# Designing a helical minibinder for a response regulatory domain

The target, a response regulatory domain-containing protein from Eubacteriales: MRRIVLDAQYSVMTSALTMALKHGRPDFQVQNAGPKTKDIVKLCRSCRADVLLLEVCPHPPRTLQDRLLLANDLRDVCPHCKTVLLVDEAEYPELATAVCLAKKDHIVDDFVYASVSPAYLSAMMDTL

The starting binder, 63 residues long: MNKLKQLIRNWKFAIRVVKYVFDNSGGKLDEEEIELIFNVYRDMLEDFIQFLKEEEKEKKEKK

This is the structural model for those sequences.
């Protein structure tokens, strides 16, 4: 069983991600968070989240910078929680490049593009 | 306008996931899968309604 916390800009994205994850692994525990760093870190700590999956957008409060600051705070509070970024690479190719660099620099544990298949998403969440 | 484009891209993502789940269930969905699909549909509608409310509010503020 894996505990996954999500935050995304639109509710439909969180519902779709939940469905994709639970289709691959029905035993996954998936919870939606809000955009505020304190609330996300608190939730991850209280539920002992294994993975935090965060959509990156070009606008506050879900910019790459917002997410990287959150990942840094999470590392101190929940060192076992892995951080994964999700970015729409077709819409925001420059942002996607920056997300890839954040993974290469070990600021976050991994990333996925919005084009990811549900099967690969579930497998990644299961192996992190 | 940019916001509507983003909503449509999110809807397309969600529809792709729904189709994947259906295709990989052999066309037979259990109760939990049906409920998850309902949640996607509900959220599509609610996000759109919220978009329309924000568009109307912005138009009134410009007047």
């Amino acid at each position: 069983m894996r505990r996954i916390v999500l935050d995304a800009q639109y509710s439909v994205m969180t519902s779709a991600l939940t469905m994709a994850l639970k289709h691959g692994r029905p035993d996954f525990q998936v919870q939606n968070a809000g955009p505020k760093t304190k609330d996300i870190v608190k939730l991850c700590r209280s539920c002992r989240a294994d993975v935090l999956l965060l959509e990156v957008c070009p606008h506050p409060p879900r910019t790459l910078q917002d997410r990287l600051l959150l990942a840094n705070d999470l590392r101190d509070v929940c060192p076992h929680c892995k951080t994964v970024l999700l970015v729409d690479e077709a819409e925001y190719p420059e942002l996607a490049t920056a997300v890839c660099l954040a993974k290469k620099d070990h600021i976050v544990d991994d990333f996925v593009y919005a084009s990811v298949s549900p099967a690969y998403l579930s497998a990644m969440m299961d192996t992190l | 306008m940019n916001k509507l484009k983003q909503l449509i891209r999110n809807w397309k993502f969600a529809i792709r996931v729904v189709k994947y789940v259906f295709d990989n269930s052999g066309g037979k969905l259990d109760e939990e899968e049906i409920e998850l699909i309902f949640n996607v549909y509900r959220d599509m509608l609610e996000d759109f309604i919220q978009f329309l409310k924000e568009e109307e509010k912005e138009k009134k503020e410009k007047k």

The site centres on the target helix running from S11 to H23, flanked by Y10, an acidic loop containing D88 and E91, and the stretch from A114 to P118. Two binder helices lie across it. Every structure and binding outcome here is computed, not measured. Each variant is built on the incumbent, the best design so far, and compared with it.

## Along the central target helix

In what direction, if any, would W11->Q + E32->Q move binding? Binder W11 rests on target V12, and E32 forms a salt bridge with target K22. Predicted binding rises, and this variant becomes the incumbent. Both glutamines only graze the target, while binder N10 gains packing on target M13 and binder L36 on target K22. The neighbours may settle better, but neither replacement can be credited alone.

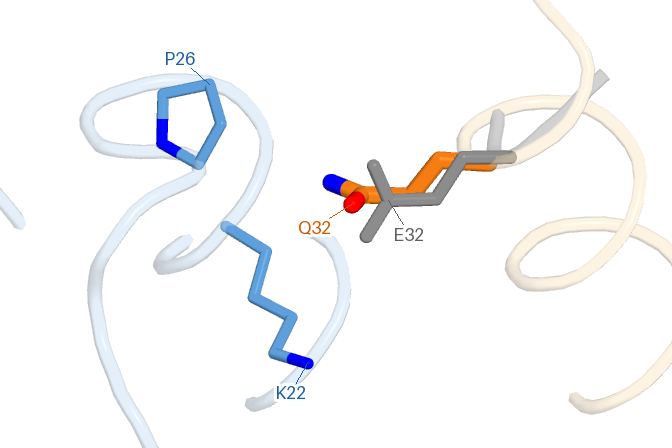
E32->Q beside target K22 and P26, with the old side chain gray, the new one orange and target residues blue. Here and below, any dashes link polar atoms that lie close in one sampled model; only those that persist from model to model count as bonds in the text.

Does L7->I + Y20->H + N24->M leave binding unchanged? Binder L7 lies against target Y10, Y20 covers target H23 and P118, and N24 brushes H23. No, predicted binding falls sharply. I7 retains its contact and M24 still only brushes, but H20 loses target H23, and binder D47 loses target S11. The smaller ring may cover this edge less well.

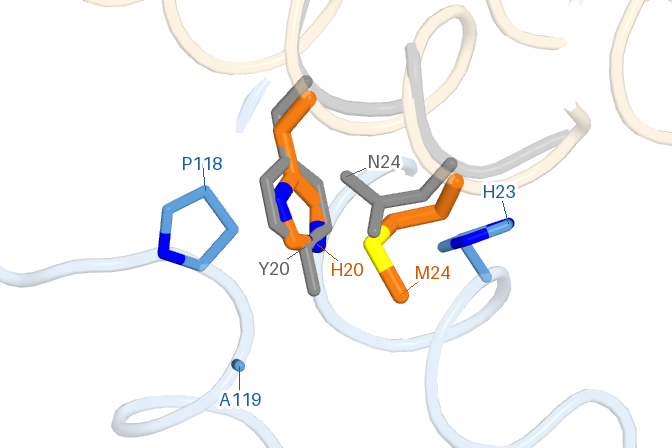
Y20->H + N24->M near target H23, P118 and A119.

Were the binder to carry L7->F + A14->Y + D43->Y, how would it fare? L7 meets target Y10, A14 skims target V12, A16 and M19, and D43 touches target S11 and V12 while hydrogen-bonding to S15. It is predicted to fare far worse, with no reliable bound arrangement. Three added aromatic rings could crowd a close fit.

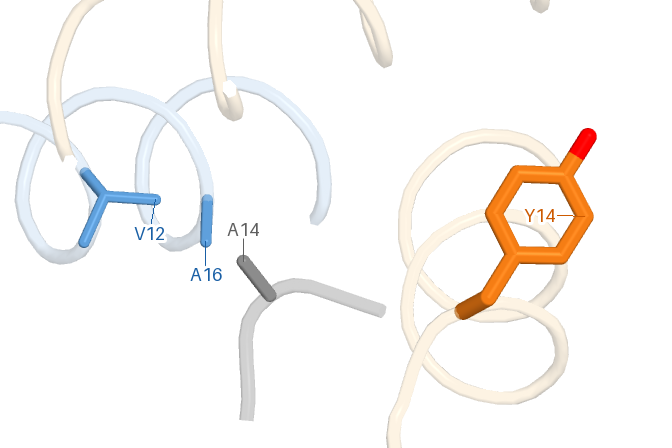
A14->Y overlaid on the incumbent's pose, by target V12 and A16.

## The acidic loop and its neighbours

Would K5->R + R9->N + E33->D be worth keeping? Binder K5 pairs with target E91, R9 with both D88 and E91, and E33 hydrogen-bonds to target H23. Not especially; predicted binding barely changes. R5 preserves its salt bridge, N9 hydrogen-bonds to E91, and D33 hardly reaches H23. The salt bridges from position 9 appear dispensable here.

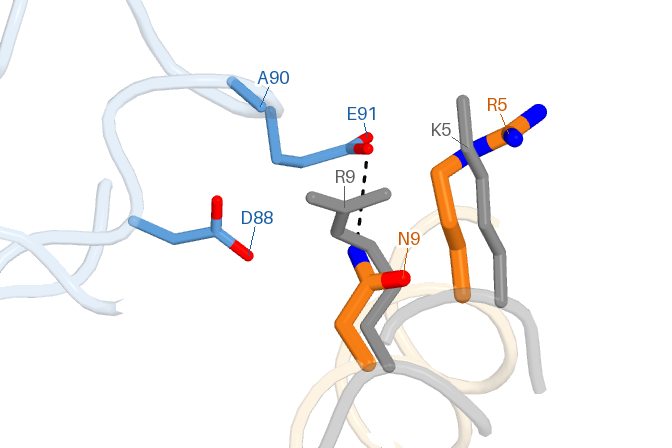
R9->N + K5->R facing target D88, A90 and E91.

Which way would K3->M + Q6->E move binding? Binder K3 makes a backbone hydrogen bond to target Y10, and Q6 hydrogen-bonds to target Y92. Predicted binding stays put. M3 only grazes Y10, whereas E6 keeps Y92, adds hydrogen bonds to target Q9 and H59, and leans on Y10. Extra polar contacts may only repay the cost of displacing water.

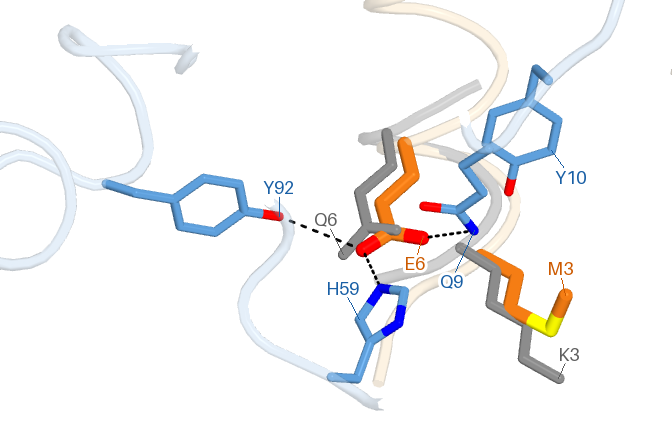
Q6->E + K3->M among target Q9, Y10, H59 and Y92.

## The middle of each binder helix

Does F13->T + R16->Y + V18->P leave binding unchanged? Binder F13 nestles among target M13, A16, L17 and A114. R16 hydrogen-bonds to the target backbone at A114 and V116 and rests on S115, while V18 touches target M19. No, predicted binding drops steeply, and no dependable pose emerges. Threonine probably underfills the hydrophobic patch, and proline can disrupt a helix.

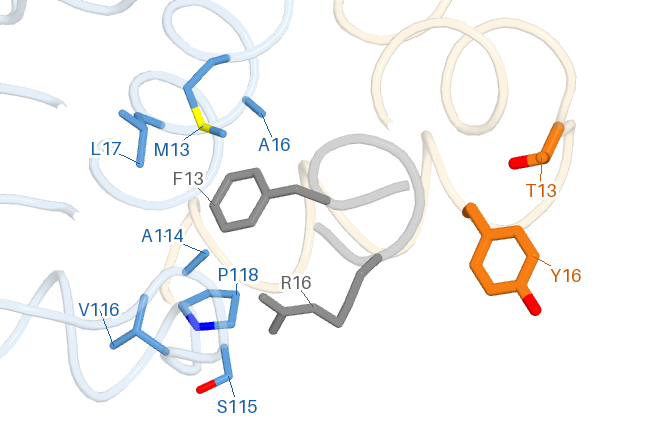
R16->Y + F13->T overlaid on the incumbent's pose, near target M13, A16, L17, A114 to V116 and P118.

How would a binder carrying N10->S + R16->A + K19->E fare? N10 touches target Y10 and M13, R16 grips the target backbone, and K19 has no lasting contact. It is predicted to be on par with the incumbent. S10 keeps both contacts, and neither A16 nor E19 engages the target. Despite its hydrogen bonds, the arginine seems inessential in this combination.

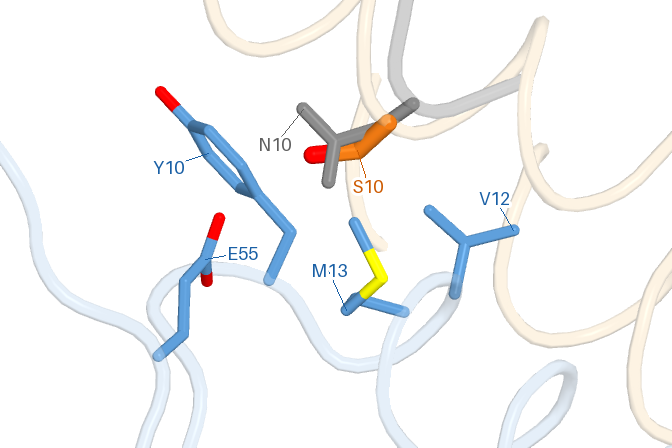
N10->S near target Y10, V12, M13 and E55.

If N2->Q + L36->D were adopted, would it be worth keeping? Binder N2 has no persistent partner, and L36 lies on target M19 and K22. No, predicted binding declines greatly. Q2 hydrogen-bonds to target E91 and D36 touches M19 alone, while binder L7 and N10 lose target Y10 and F13 loses target A114. Placing a charge against methionine is a plausible cost.

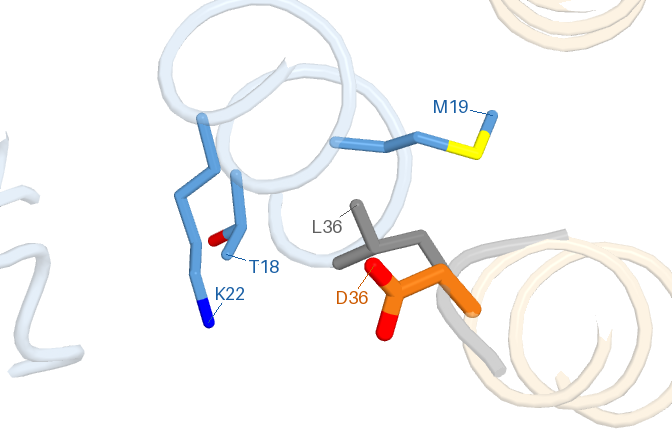
L36->D beside target T18, M19 and K22.

## The start of the first binder helix

In what direction would K3->M + R9->N move binding? Binder K3 bonds to target Y10 through backbone, and R9 pairs with target D88 and E91. Predicted binding holds level. M3 retains the backbone bond, which needs no particular side chain, and N9 again hydrogen-bonds to E91, suggesting that a neutral polar group suffices.

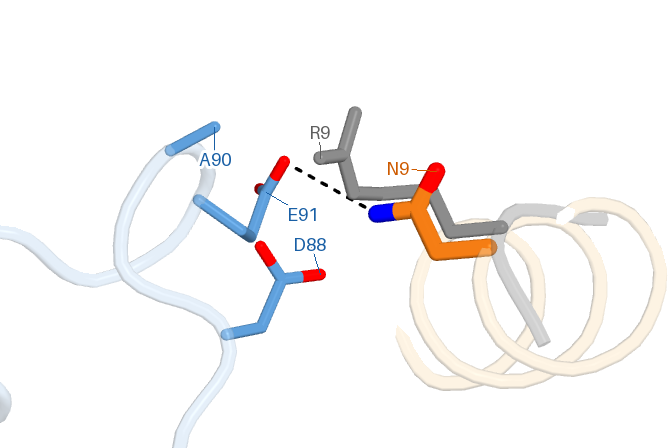
R9->N opposite target D88, A90 and E91.

Does K5->R + Q6->E leave binding unchanged? Binder K5 pairs with target E91, and Q6 bonds to target Y92. Yes, predicted binding is about the same. R5 keeps the salt bridge, and E6 again bonds to target Q9, H59 and Y92. This polar rim seems to accept alternatives without rewarding them.

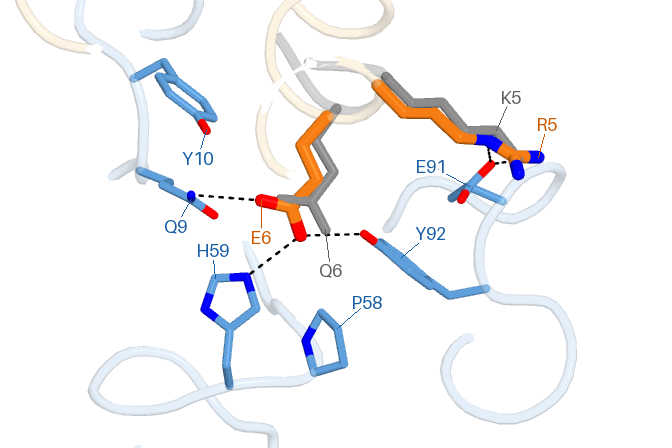
Q6->E + K5->R amid target Q9, Y10, P58, H59, E91 and Y92.

## Across both helices to the target's edges

Were the binder to carry F13->H + R16->Y + Y20->H, how would it fare? F13 fills the hydrophobic patch, R16 bonds to the target backbone, and Y20 spans target H23 and P118. It is predicted to fare much worse. H13 retains only target M13, while Y16 and H20 each rest only on P118. Lost nonpolar coverage is a likely cause.

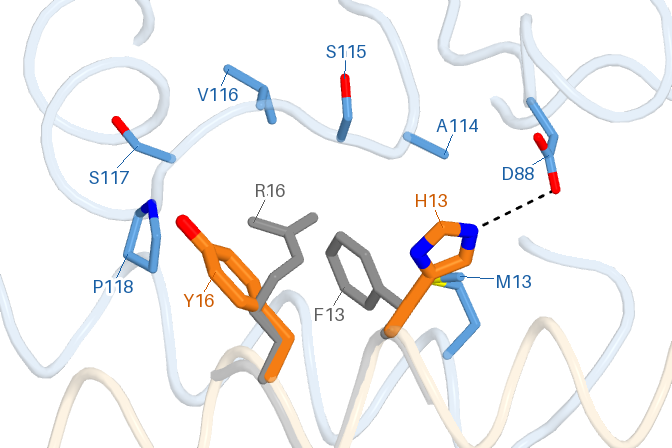
F13->H + R16->Y near target M13, D88 and A114 to P118.

Would R9->E + L36->P be worth adopting? Binder R9 pairs with target D88 and E91, and L36 covers target M19 and K22. No, predicted binding suffers heavily. E9 brings negative charge close to both acids, and P36 keeps only M19. Repulsion could explain why glutamate differs from the tolerated asparagine, though a proline-distorted helix could equally be responsible.

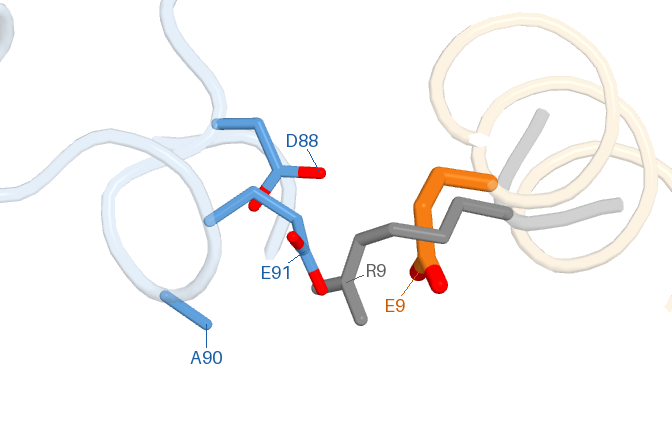
R9->E next to target D88, A90 and E91.

Which way would R16->E + V21->A move binding? Binder R16 holds the target backbone at A114 and V116, and V21 touches target M19 and H23. Predicted binding goes far down. E16 merely grazes target P118, A21 loses M19, and binder L7 and N10 lose target Y10. Since alanine is tolerated at 16, the added negative charge or thinner packing at 21 is more suspect than the missing arginine.

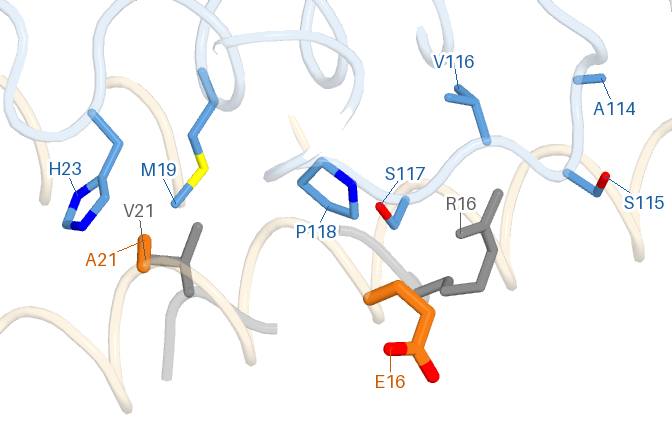
R16->E + V21->A near target M19, H23 and A114 to P118.

Does F13->Q + E33->Q + D47->P leave binding unchanged? Binder F13 occupies the hydrophobic patch, E33 bonds to target H23, and D47 touches target Y10 and S11 while bonding to the backbone of S11 and V12. No, predicted binding plunges, leaving no trustworthy pose. Glutamine probably suits the patch poorly, and proline cannot reproduce the aspartate's hydrogen bonds.

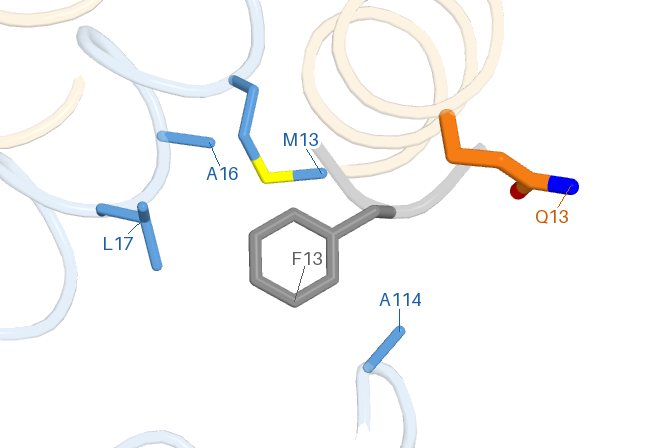
F13->Q overlaid on the incumbent's pose, by target M13, A16, L17 and A114.

How would the binder fare with K3->M + R16->L + L36->I? K3 bonds to target Y10, R16 to the target backbone, and L36 rests on target M19 and K22. The prediction is far worse, with no settled placement, so contacts offer no explanation. M3 is tolerated elsewhere, which casts suspicion on leucine at 16 or the beta-branched isoleucine at 36.

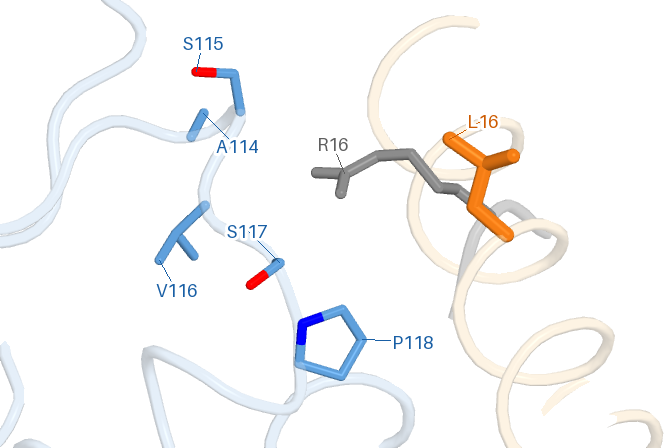
R16->L alongside target A114 to P118.

If N10->A + N24->D + E33->D were adopted, would it be worth keeping? Binder N10 touches target Y10 and M13, N24 brushes target H23, and E33 hydrogen-bonds to it. Yes, predicted binding improves, and this variant becomes the incumbent. A10 keeps Y10, both aspartates hydrogen-bond to H23, and binder Q32 gains a bond to the backbone of target K22. Paired acids may hold the histidine better, and alanine favors helices. D33 brings no evident gain in its earlier combination, and no replacement is isolated here.

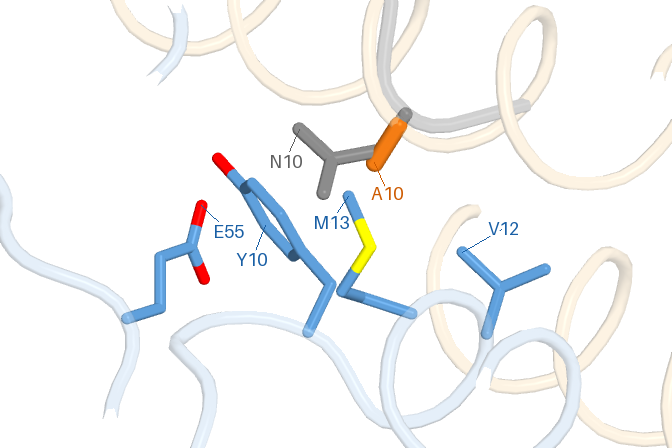
N10->A near target Y10, V12, M13 and E55.

## What the target wants

The best design carries N10->A + W11->Q + N24->D + E32->Q + E33->D. It is predicted to bind far better than the start, with a confidently modelled interface.

Its sequence: MNKLKQLIRAQKFAIRVVKYVFDDSGGKLDEQDIELIFNVYRDMLEDFIQFLKEEEKEKKEKK

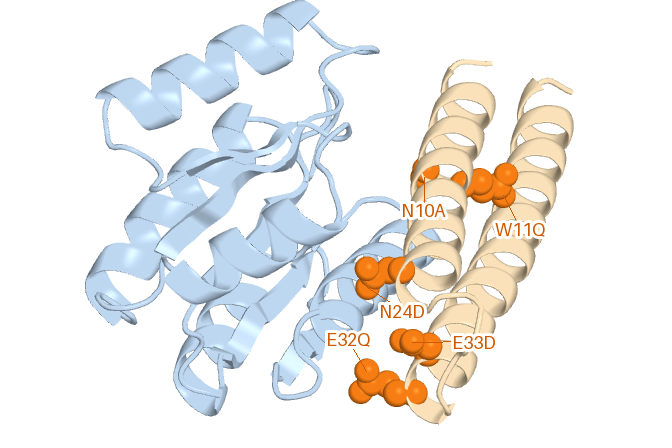
The final complex, with the target pale blue, the binder pale orange and side chains that differ from the start as orange spheres.

The predictions favor a hydrophobic centre. Binder F13 fills the patch around target M13, A16, L17 and A114, and Y20 covers target H23 and P118. Binder V17, V18, V21, L36, I37 and V40 surround target M19. Every variant altering F13, Y20, V21 or L36 is predicted to do far worse, though always with other replacements present.

Around that centre, the predictions favor polar anchors: binder D43 and D47 at target S11, V12 and S15, D24 and D33 at target H23, and Q32 at target K22. Small residues suit binder position 10, and glutamine serves at 11. Facing the acidic loop, position 5 accepts lysine or arginine and position 9 arginine or asparagine. Position 16 accepts arginine or alanine.

The predictions argue against prolines within the helices, added bulk at binder positions 14 and 43, polar residues at 13 or 36, and negative charge at 9. Tyrosine, leucine and glutamate at 16 also appear only in variants predicted to bind much worse.